# Stepwise mutation of a minibinder against TusB

The target is protein TusB from Enterobacterales.

Target sequence: MLYTVSRSPYQDDFNAMLGLISDTDDVLLIQNGVLLGINENRYLIELLRTGAGIYALEADIAARGLIEQISNRVQVIDYKGFVNLTVKHKQNFAW

Starting binder sequence: SMAMREAERLMRRVREYRREHGMPQADVIVQMIEKLMREVEKYRRRPSKKTRAVVEELMEMLRILFKKFLPPDLIRELKKLIREVKKLL

Modelled complex:
Amino acid sequence: MLYTVSRSPYQDDFNAMLGLISDTDDVLLIQNGVLLGINENRYLIELLRTGAGIYALEADIAARGLIEQISNRVQVIDYKGFVNLTVKHKQNFAW
Amino acid sequence: SMAMREAERLMRRVREYRREHGMPQADVIVQMIEKLMREVEKYRRRPSKKTRAVVEELMEMLRILFKKFLPPDLIRELKKLIREVKKLL
């Protein structure tokens, strides 16, 4: 499953999302969801503990001036990476 | 240009689809159409093999995304845009 996050979630919504994620899944941060990938973000620590791959779209990071704040634990991808990731998974779920 | 008018119309329709169906991937699709048109304008002003390759890659990526996420009527509109863009290459 590819979980696509386009907004920073509320705590309760985040906990529900965490409960669904396995180590065979990937999480993709787009739009305002890239804020979850910022250094020292406790939500990111919990996401990393799931064992899922954590990705963020470069264009959305750059548009928000976050290039220097994005965690090195997040894999930054371009549009080609976005397409490849969405094709890799049979199902995509928008959080 | 005709290609630009087609792109603007398609972006509006994709944004409407995003609003109606809550599909955030559509916002990335709009960003990619915008980038396509910037690269087409760059190619028109100064043709190069590199810019042509970027345009062609964006068109192929958009075909894949439209097929995966968007309905047949929007796929037909994308085909119309691609035809207009190819006239400029």

All structures and binding effects described here are inferred by computation rather than observed in experiments.

## Trial 1. Position 31

Mutating the binder from Q to L at position 31 is predicted to be roughly neutral. The glutamine hydrogen-bonds to target Q31 and Y79, whereas leucine only rests against target Y79. Nonpolar contact with the ring may offset the lost hydrogen bonds. The starting design remains the parent, the best design so far.

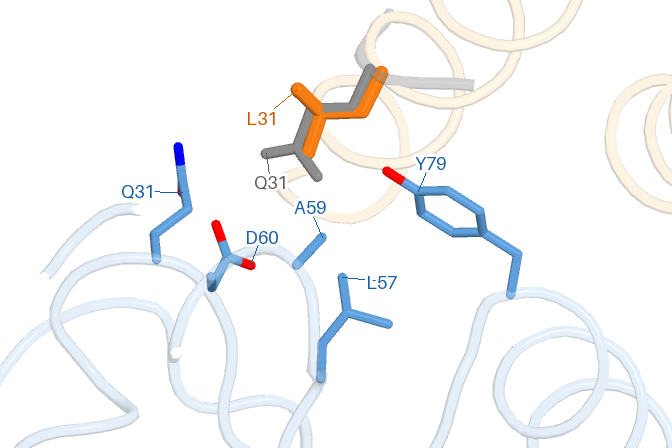
Q to L at position 31 near target Q31 and Y79, with the old side chain gray, the new one orange and target residues blue. Dashes in these pictures mark polar contacts in a single prediction; a bond that most other predictions lack is treated as absent in the text.

## Trial 2. Positions 18 and 28

The variant with R to K at position 18 and V to F at position 28 is predicted to bind far worse and is discarded. Binder R18 has no stable target contact, but V28, on helix 2, nestles among target I30, L57, Y79 and F82. The variant cannot be placed reliably on the target. Crowding by phenylalanine is plausible, although neither mutation is tested alone.

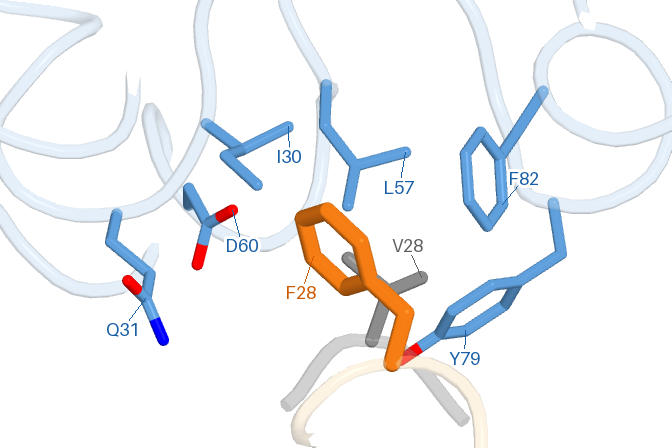
V to F at position 28, with target I30, L57, Y79 and F82.

## Trial 3. Positions 24, 65 and 69

For P to M at position 24, L to W at position 65 and F to S at position 69, computed binding is greatly weakened, so the parent is kept. Binder P24 originally touches target S6 and A94, L65 meets target F82 and V83, and F69 meets target T86 and N92. No dependable complex emerges. Tryptophan may be too bulky, but the three effects cannot be separated.

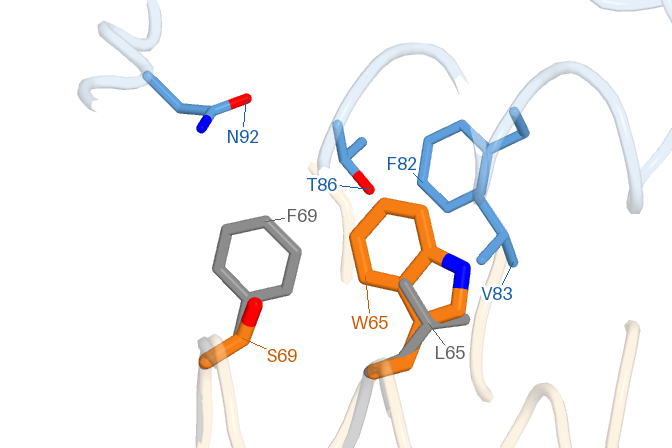
L to W at position 65 and F to S at position 69, overlaid on the parent's pose, with target F82, V83, T86 and N92.

## Trial 4. Positions 57 and 68

In terms of predicted binding, E to Y at position 57 with K to Y at position 68 makes the binder far inferior to the parent, which is retained. On binder helix 3, E57 forms a salt bridge with target K80, and K68 hydrogen-bonds to the backbone of target T86 and H89. The variant's placement is uncertain, but rigid, uncharged rings would probably reproduce these polar contacts poorly.

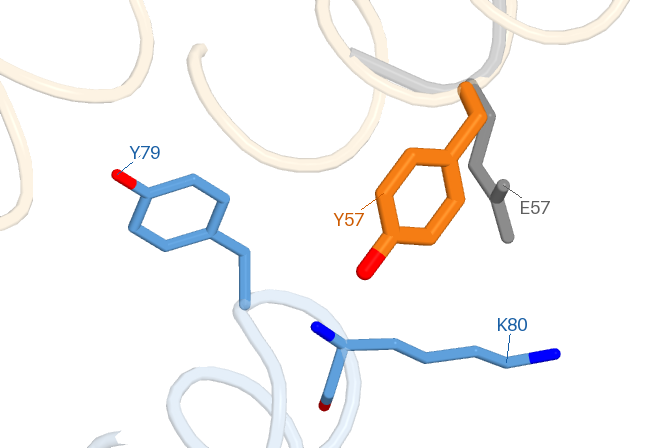
E to Y at position 57, overlaid on the parent's pose, with target Y79 and K80.

## Trial 5. Positions 27 and 57

Following D to T at position 27 and E to D at position 57, the target is expected to be bound far worse than by the parent, and both mutations are dropped. Binder D27 originally lies against target Q31, and threonine removes its charge. Aspartate at position 57 keeps the charge but may fall short of target K80. Without a reliable complex, the cause stays open.

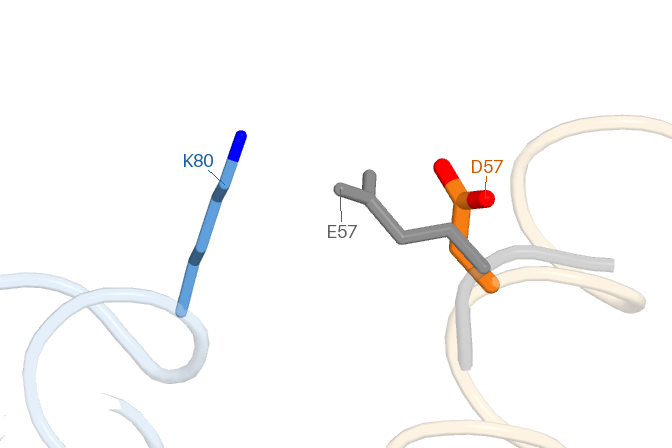
E to D at position 57, with target K80.

## Trial 6. Position 65

With L to D installed at position 65, the design is expected to prove a far inferior binder and is set aside. The leucine sits against target F82 and V83, while the variant has no well-defined binding mode. A likely reason is the cost of stripping water from a carboxylate beside these nonpolar residues.

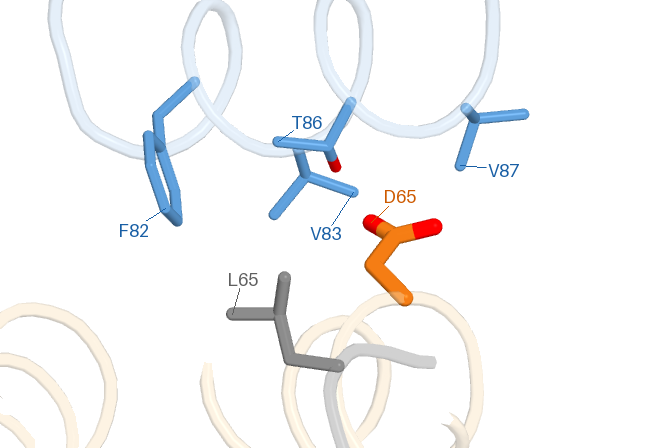
L to D at position 65, overlaid on the parent's pose, with target F82 and V83.

## Trial 7. Positions 27, 35 and 57

Combining D to G at position 27, K to R at position 35 and E to H at position 57 probably gives a much worse binder, according to the prediction. In the parent, which is kept, these residues contact target Q31, Y79 and K80, respectively. The variant's contacts cannot be assigned. Glycine may destabilize helix 2, and histidine cannot supply the negative charge of the salt bridge.

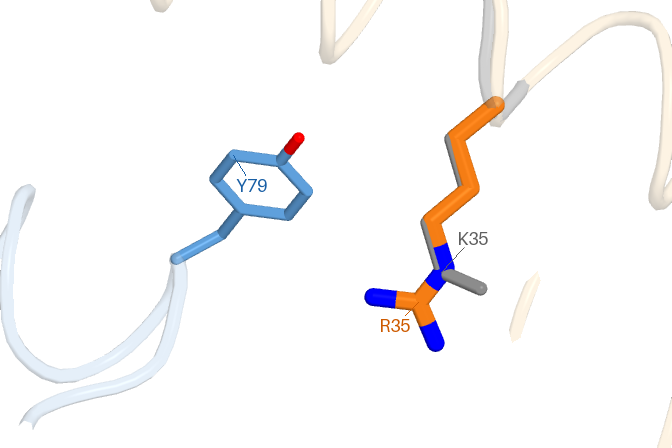
K to R at position 35, overlaid on the parent's pose, with target Y79.

## Trial 8. Positions 28 and 65

The variant with V to Y at position 28 and L to F at position 65 is modelled as binding far worse and is not pursued. Both original side chains are aliphatic and touch target F82. No trustworthy arrangement is found with the two aromatic rings, perhaps because their bulk holds the binder's helices away from the target.

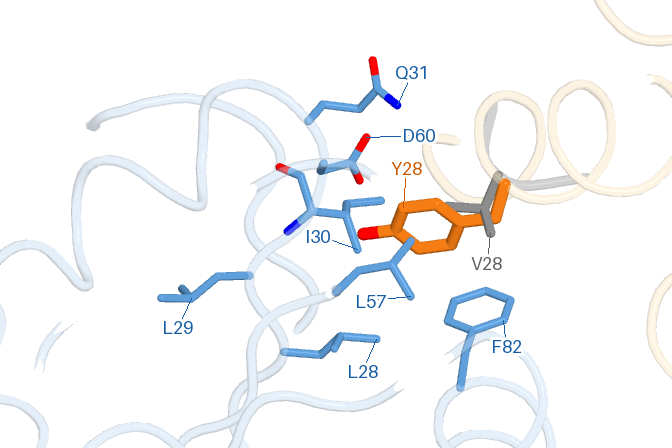
V to Y at position 28, overlaid on the parent's pose, with target I30, L57 and F82.

## Trial 9. Position 32

For M to Q at position 32, predicted binding is sharply weakened relative to the parent, which stands. The methionine lies against target Y79, and the variant finds no convincing placement. Glutamine is similar in length, which suggests that the difficulty is a polar amide at a nonpolar contact.

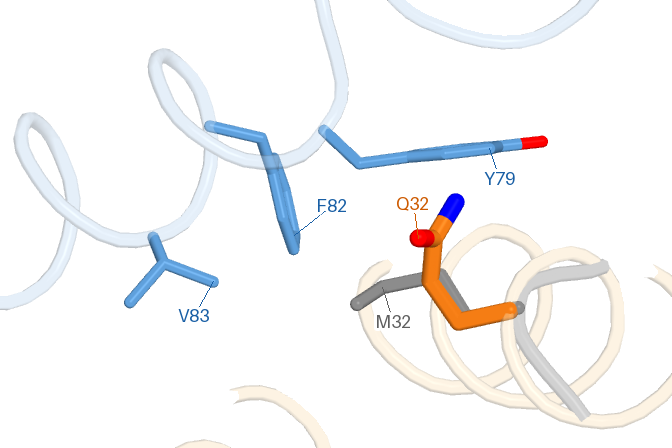
M to Q at position 32, overlaid on the parent's pose, with target Y79, F82 and V83.

## Trial 10. Position 25

In terms of computed binding, Q to L at position 25 makes the binder superior to the parent. Glutamine touches only target F82, whereas leucine also reaches target T4, and binder M32 gains a contact with target F82. A nonpolar side chain appears to fill out the hydrophobic cluster around that ring. This variant becomes the parent.

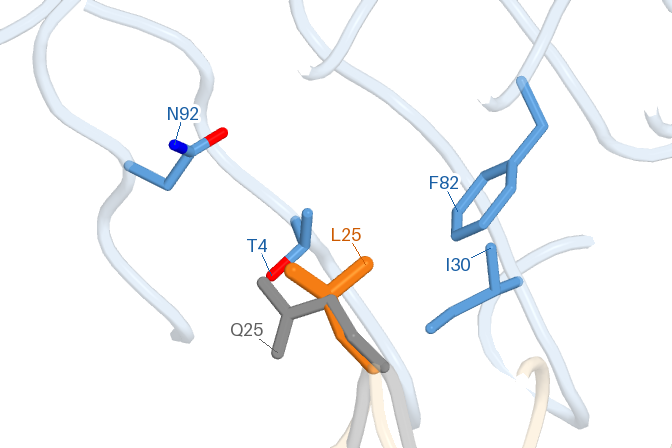
Q to L at position 25, with target T4 and F82.

## Trial 11. Positions 68 and 69

Following K to R at position 68 and F to L at position 69, the target is predicted to be bound much less well, and the parent is unchanged. Arginine preserves the hydrogen bonds to the backbone of target T86 and H89 and adds contact with target V87. Leucine loses the phenylalanine's contact with target T86 and only grazes target N92, while binder L65 now reaches target T86. These modest shifts do not explain so large a loss.

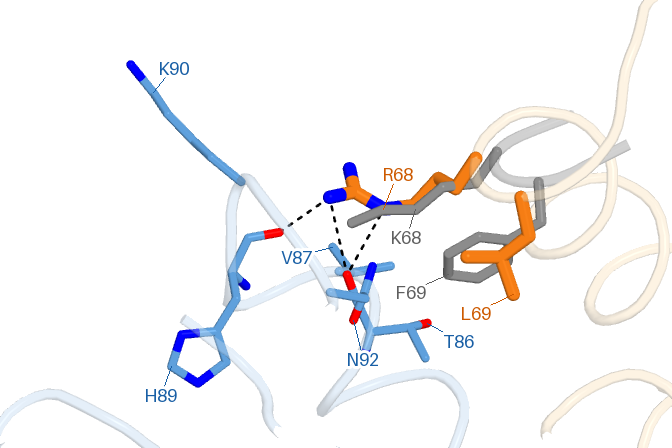
K to R at position 68 and F to L at position 69, with target T86, V87, H89 and N92.

## Trial 12. Positions 24, 61 and 65

With P to V at position 24, M to D at position 61 and L to A at position 65 installed, the design is expected to prove a superior binder. Valine keeps contact with target A94 but not S6. Aspartate gives up the methionine's contact with target Y79, still touches target K80 and V83, and forms a salt bridge with that lysine. Alanine leaves target F82 and just brushes V83.

Elsewhere, binder L25 reaches target N92 as binder F69 loses it. The hydrogen bond to target Q31 passes from binder Q31 to D27, and binder Q31 settles against target Y79. The new charge pair may contribute, but no mutation can be credited alone. All three are carried forward.

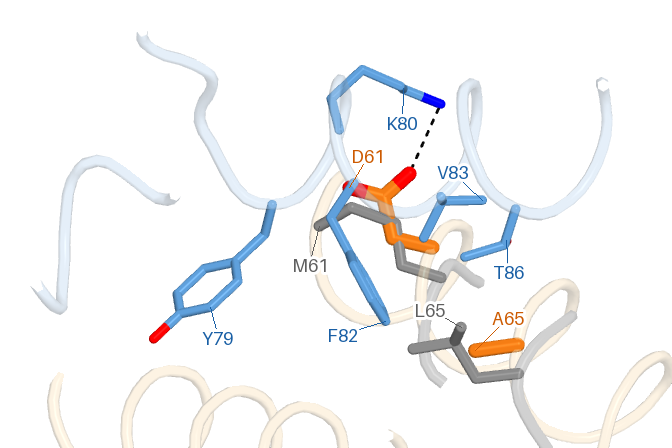
M to D at position 61 and L to A at position 65, with target Y79, K80, F82 and V83.

## Trial 13. Positions 28 and 69

Pairing V to A at position 28 with F to W at position 69 is predicted to give a much poorer binder, which is discarded. In the parent, V28 fits among target I30, L57, Y79 and F82, and F69 touches target T86. The variant's position is unresolved. Alanine may underfill the hydrophobic site, and tryptophan may crowd its own surroundings.

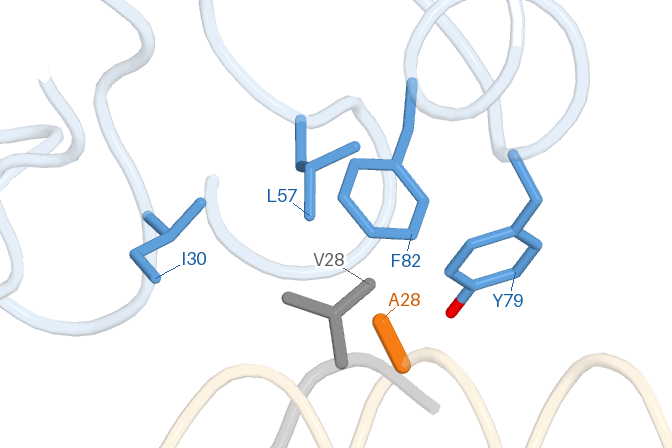
V to A at position 28, with target I30, L57, Y79 and F82.

## Trial 14. Positions 25 and 31

The variant with L to N at position 25 and Q to R at position 31 is computed to bind worse, so the parent stays. Asparagine retains target F82 but loses T4 and N92, while arginine trades target Y79 for a salt bridge with target D60. Binder M32 and F69 gain contact with target V83 and N92, respectively, as binder D61 and K68 lose packing against target V83 and T86. The added charge pair apparently fails to repay the losses.

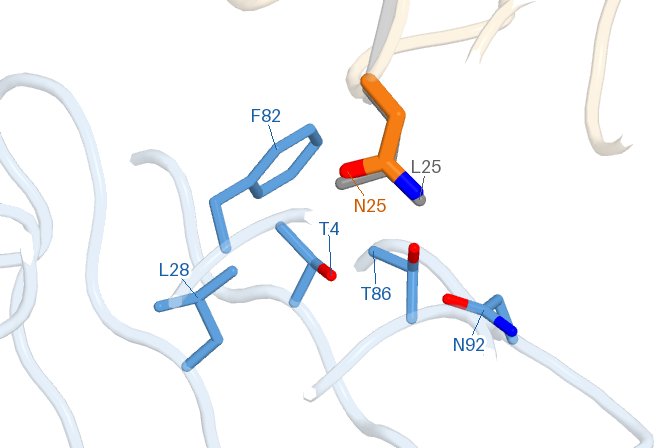
L to N at position 25, with target T4, F82 and N92.

## Trial 15. Positions 35 and 68

For K to Q at position 35 and K to F at position 68, modelled binding falls far below that of the parent, and neither is kept. Binder K35 originally lies along target Y79, while K68 engages the backbone of target T86 and H89. No credible complex is obtained. The phenylalanine side chain cannot donate those hydrogen bonds, which may account for part of the loss.

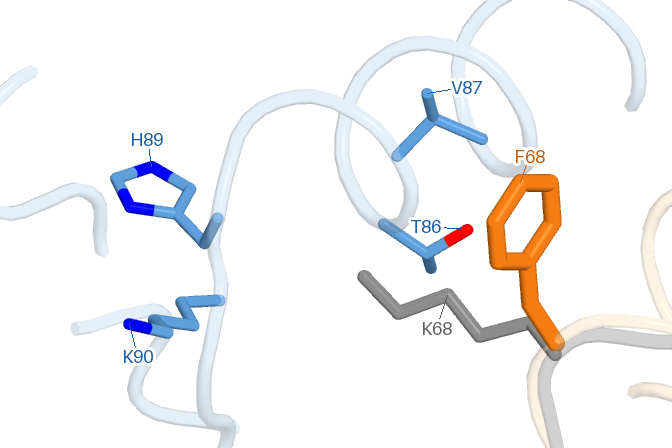
K to F at position 68, overlaid on the parent's pose, with target T86, V87 and H89.

## Trial 16. Positions 32, 61 and 65

In terms of expected binding, M to L at position 32, D to I at position 61 and A to W at position 65 make the binder far inferior to the parent, which is retained. Branched leucine replaces a flexible contact with target Y79 and F82, isoleucine cannot form the salt bridge to target K80, and tryptophan adds bulk near target V83. Any of these could matter, and the bound geometry is too uncertain to tell.

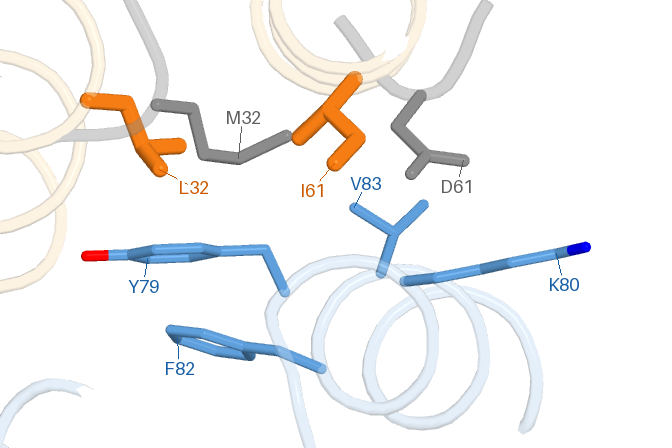
D to I at position 61 and M to L at position 32, with target Y79, K80, F82 and V83.

## Trial 17. Positions 16 and 69

Following E to K at position 16 and F to L at position 69, the target is predicted to be bound better than by the parent, and both mutations are kept. Binder position 16, on helix 1, has no persistent target contact before or after. Leucine exchanges the phenylalanine's packing against target T86 for glancing contacts with target F82, T86 and N92. The contacts do not explain the gain. The same leucine accompanies a large loss in trial 11, so the partner mutation or the surrounding sequence presumably matters.

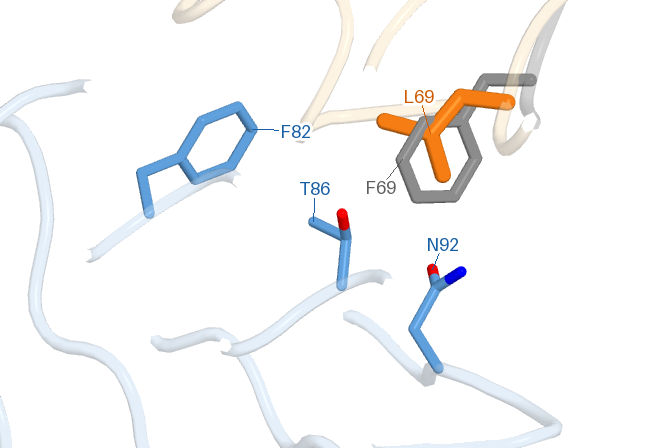
F to L at position 69, with target F82, T86 and N92.

## Final design and the preferences of TusB

The best design is that of trial 17, predicted to bind far better than the start. Its new residues are K16, V24, L25, D61, A65 and L69.

Final binder sequence: SMAMREAERLMRRVRKYRREHGMVLADVIVQMIEKLMREVEKYRRRPSKKTRAVVEELMEDLRIAFKKLLPPDLIRELKKLIREVKKLL

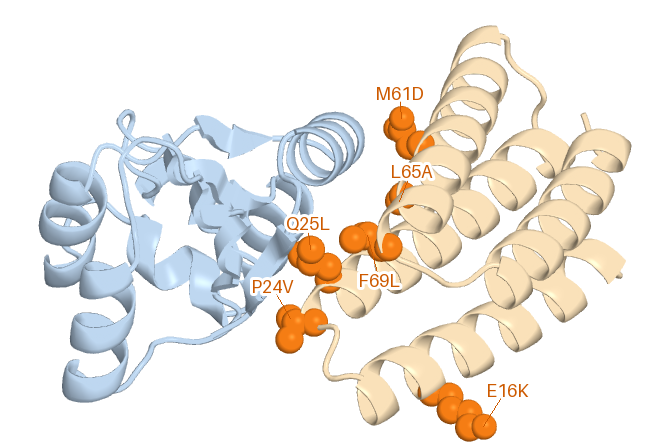
The final complex, with the target pale blue, the binder pale orange and side chains that differ from the start as orange spheres.

The predictions favor a nonpolar core on binder helix 2: leucine at position 25 against target T4, F82 and N92, valine at 28 among target I30, L57, Y79 and F82, and methionine at 32 against target Y79 and F82. Beside this core, binder D27 and Q31 hydrogen-bond to target Q31 and Y79, respectively, although leucine serves about equally at position 31. Binder V24 and K35 add contacts with target A94 and Y79.

On helix 3, the favored design pairs aspartate at position 61 with target K80, sets I64 against target V83, and uses lysine at 68 to reach the backbone of target H89. Positions 65 and 69 can be alanine and leucine, with little contact.

The clearest changes to avoid are glutamine at binder position 32 and aspartate at 65, each tested alone. Evidence from combined mutations also argues, less firmly, against aromatic residues at 28, 65 or 68, alanine at 28, asparagine at 25, and replacing E57 while it supplies the only salt bridge to target K80.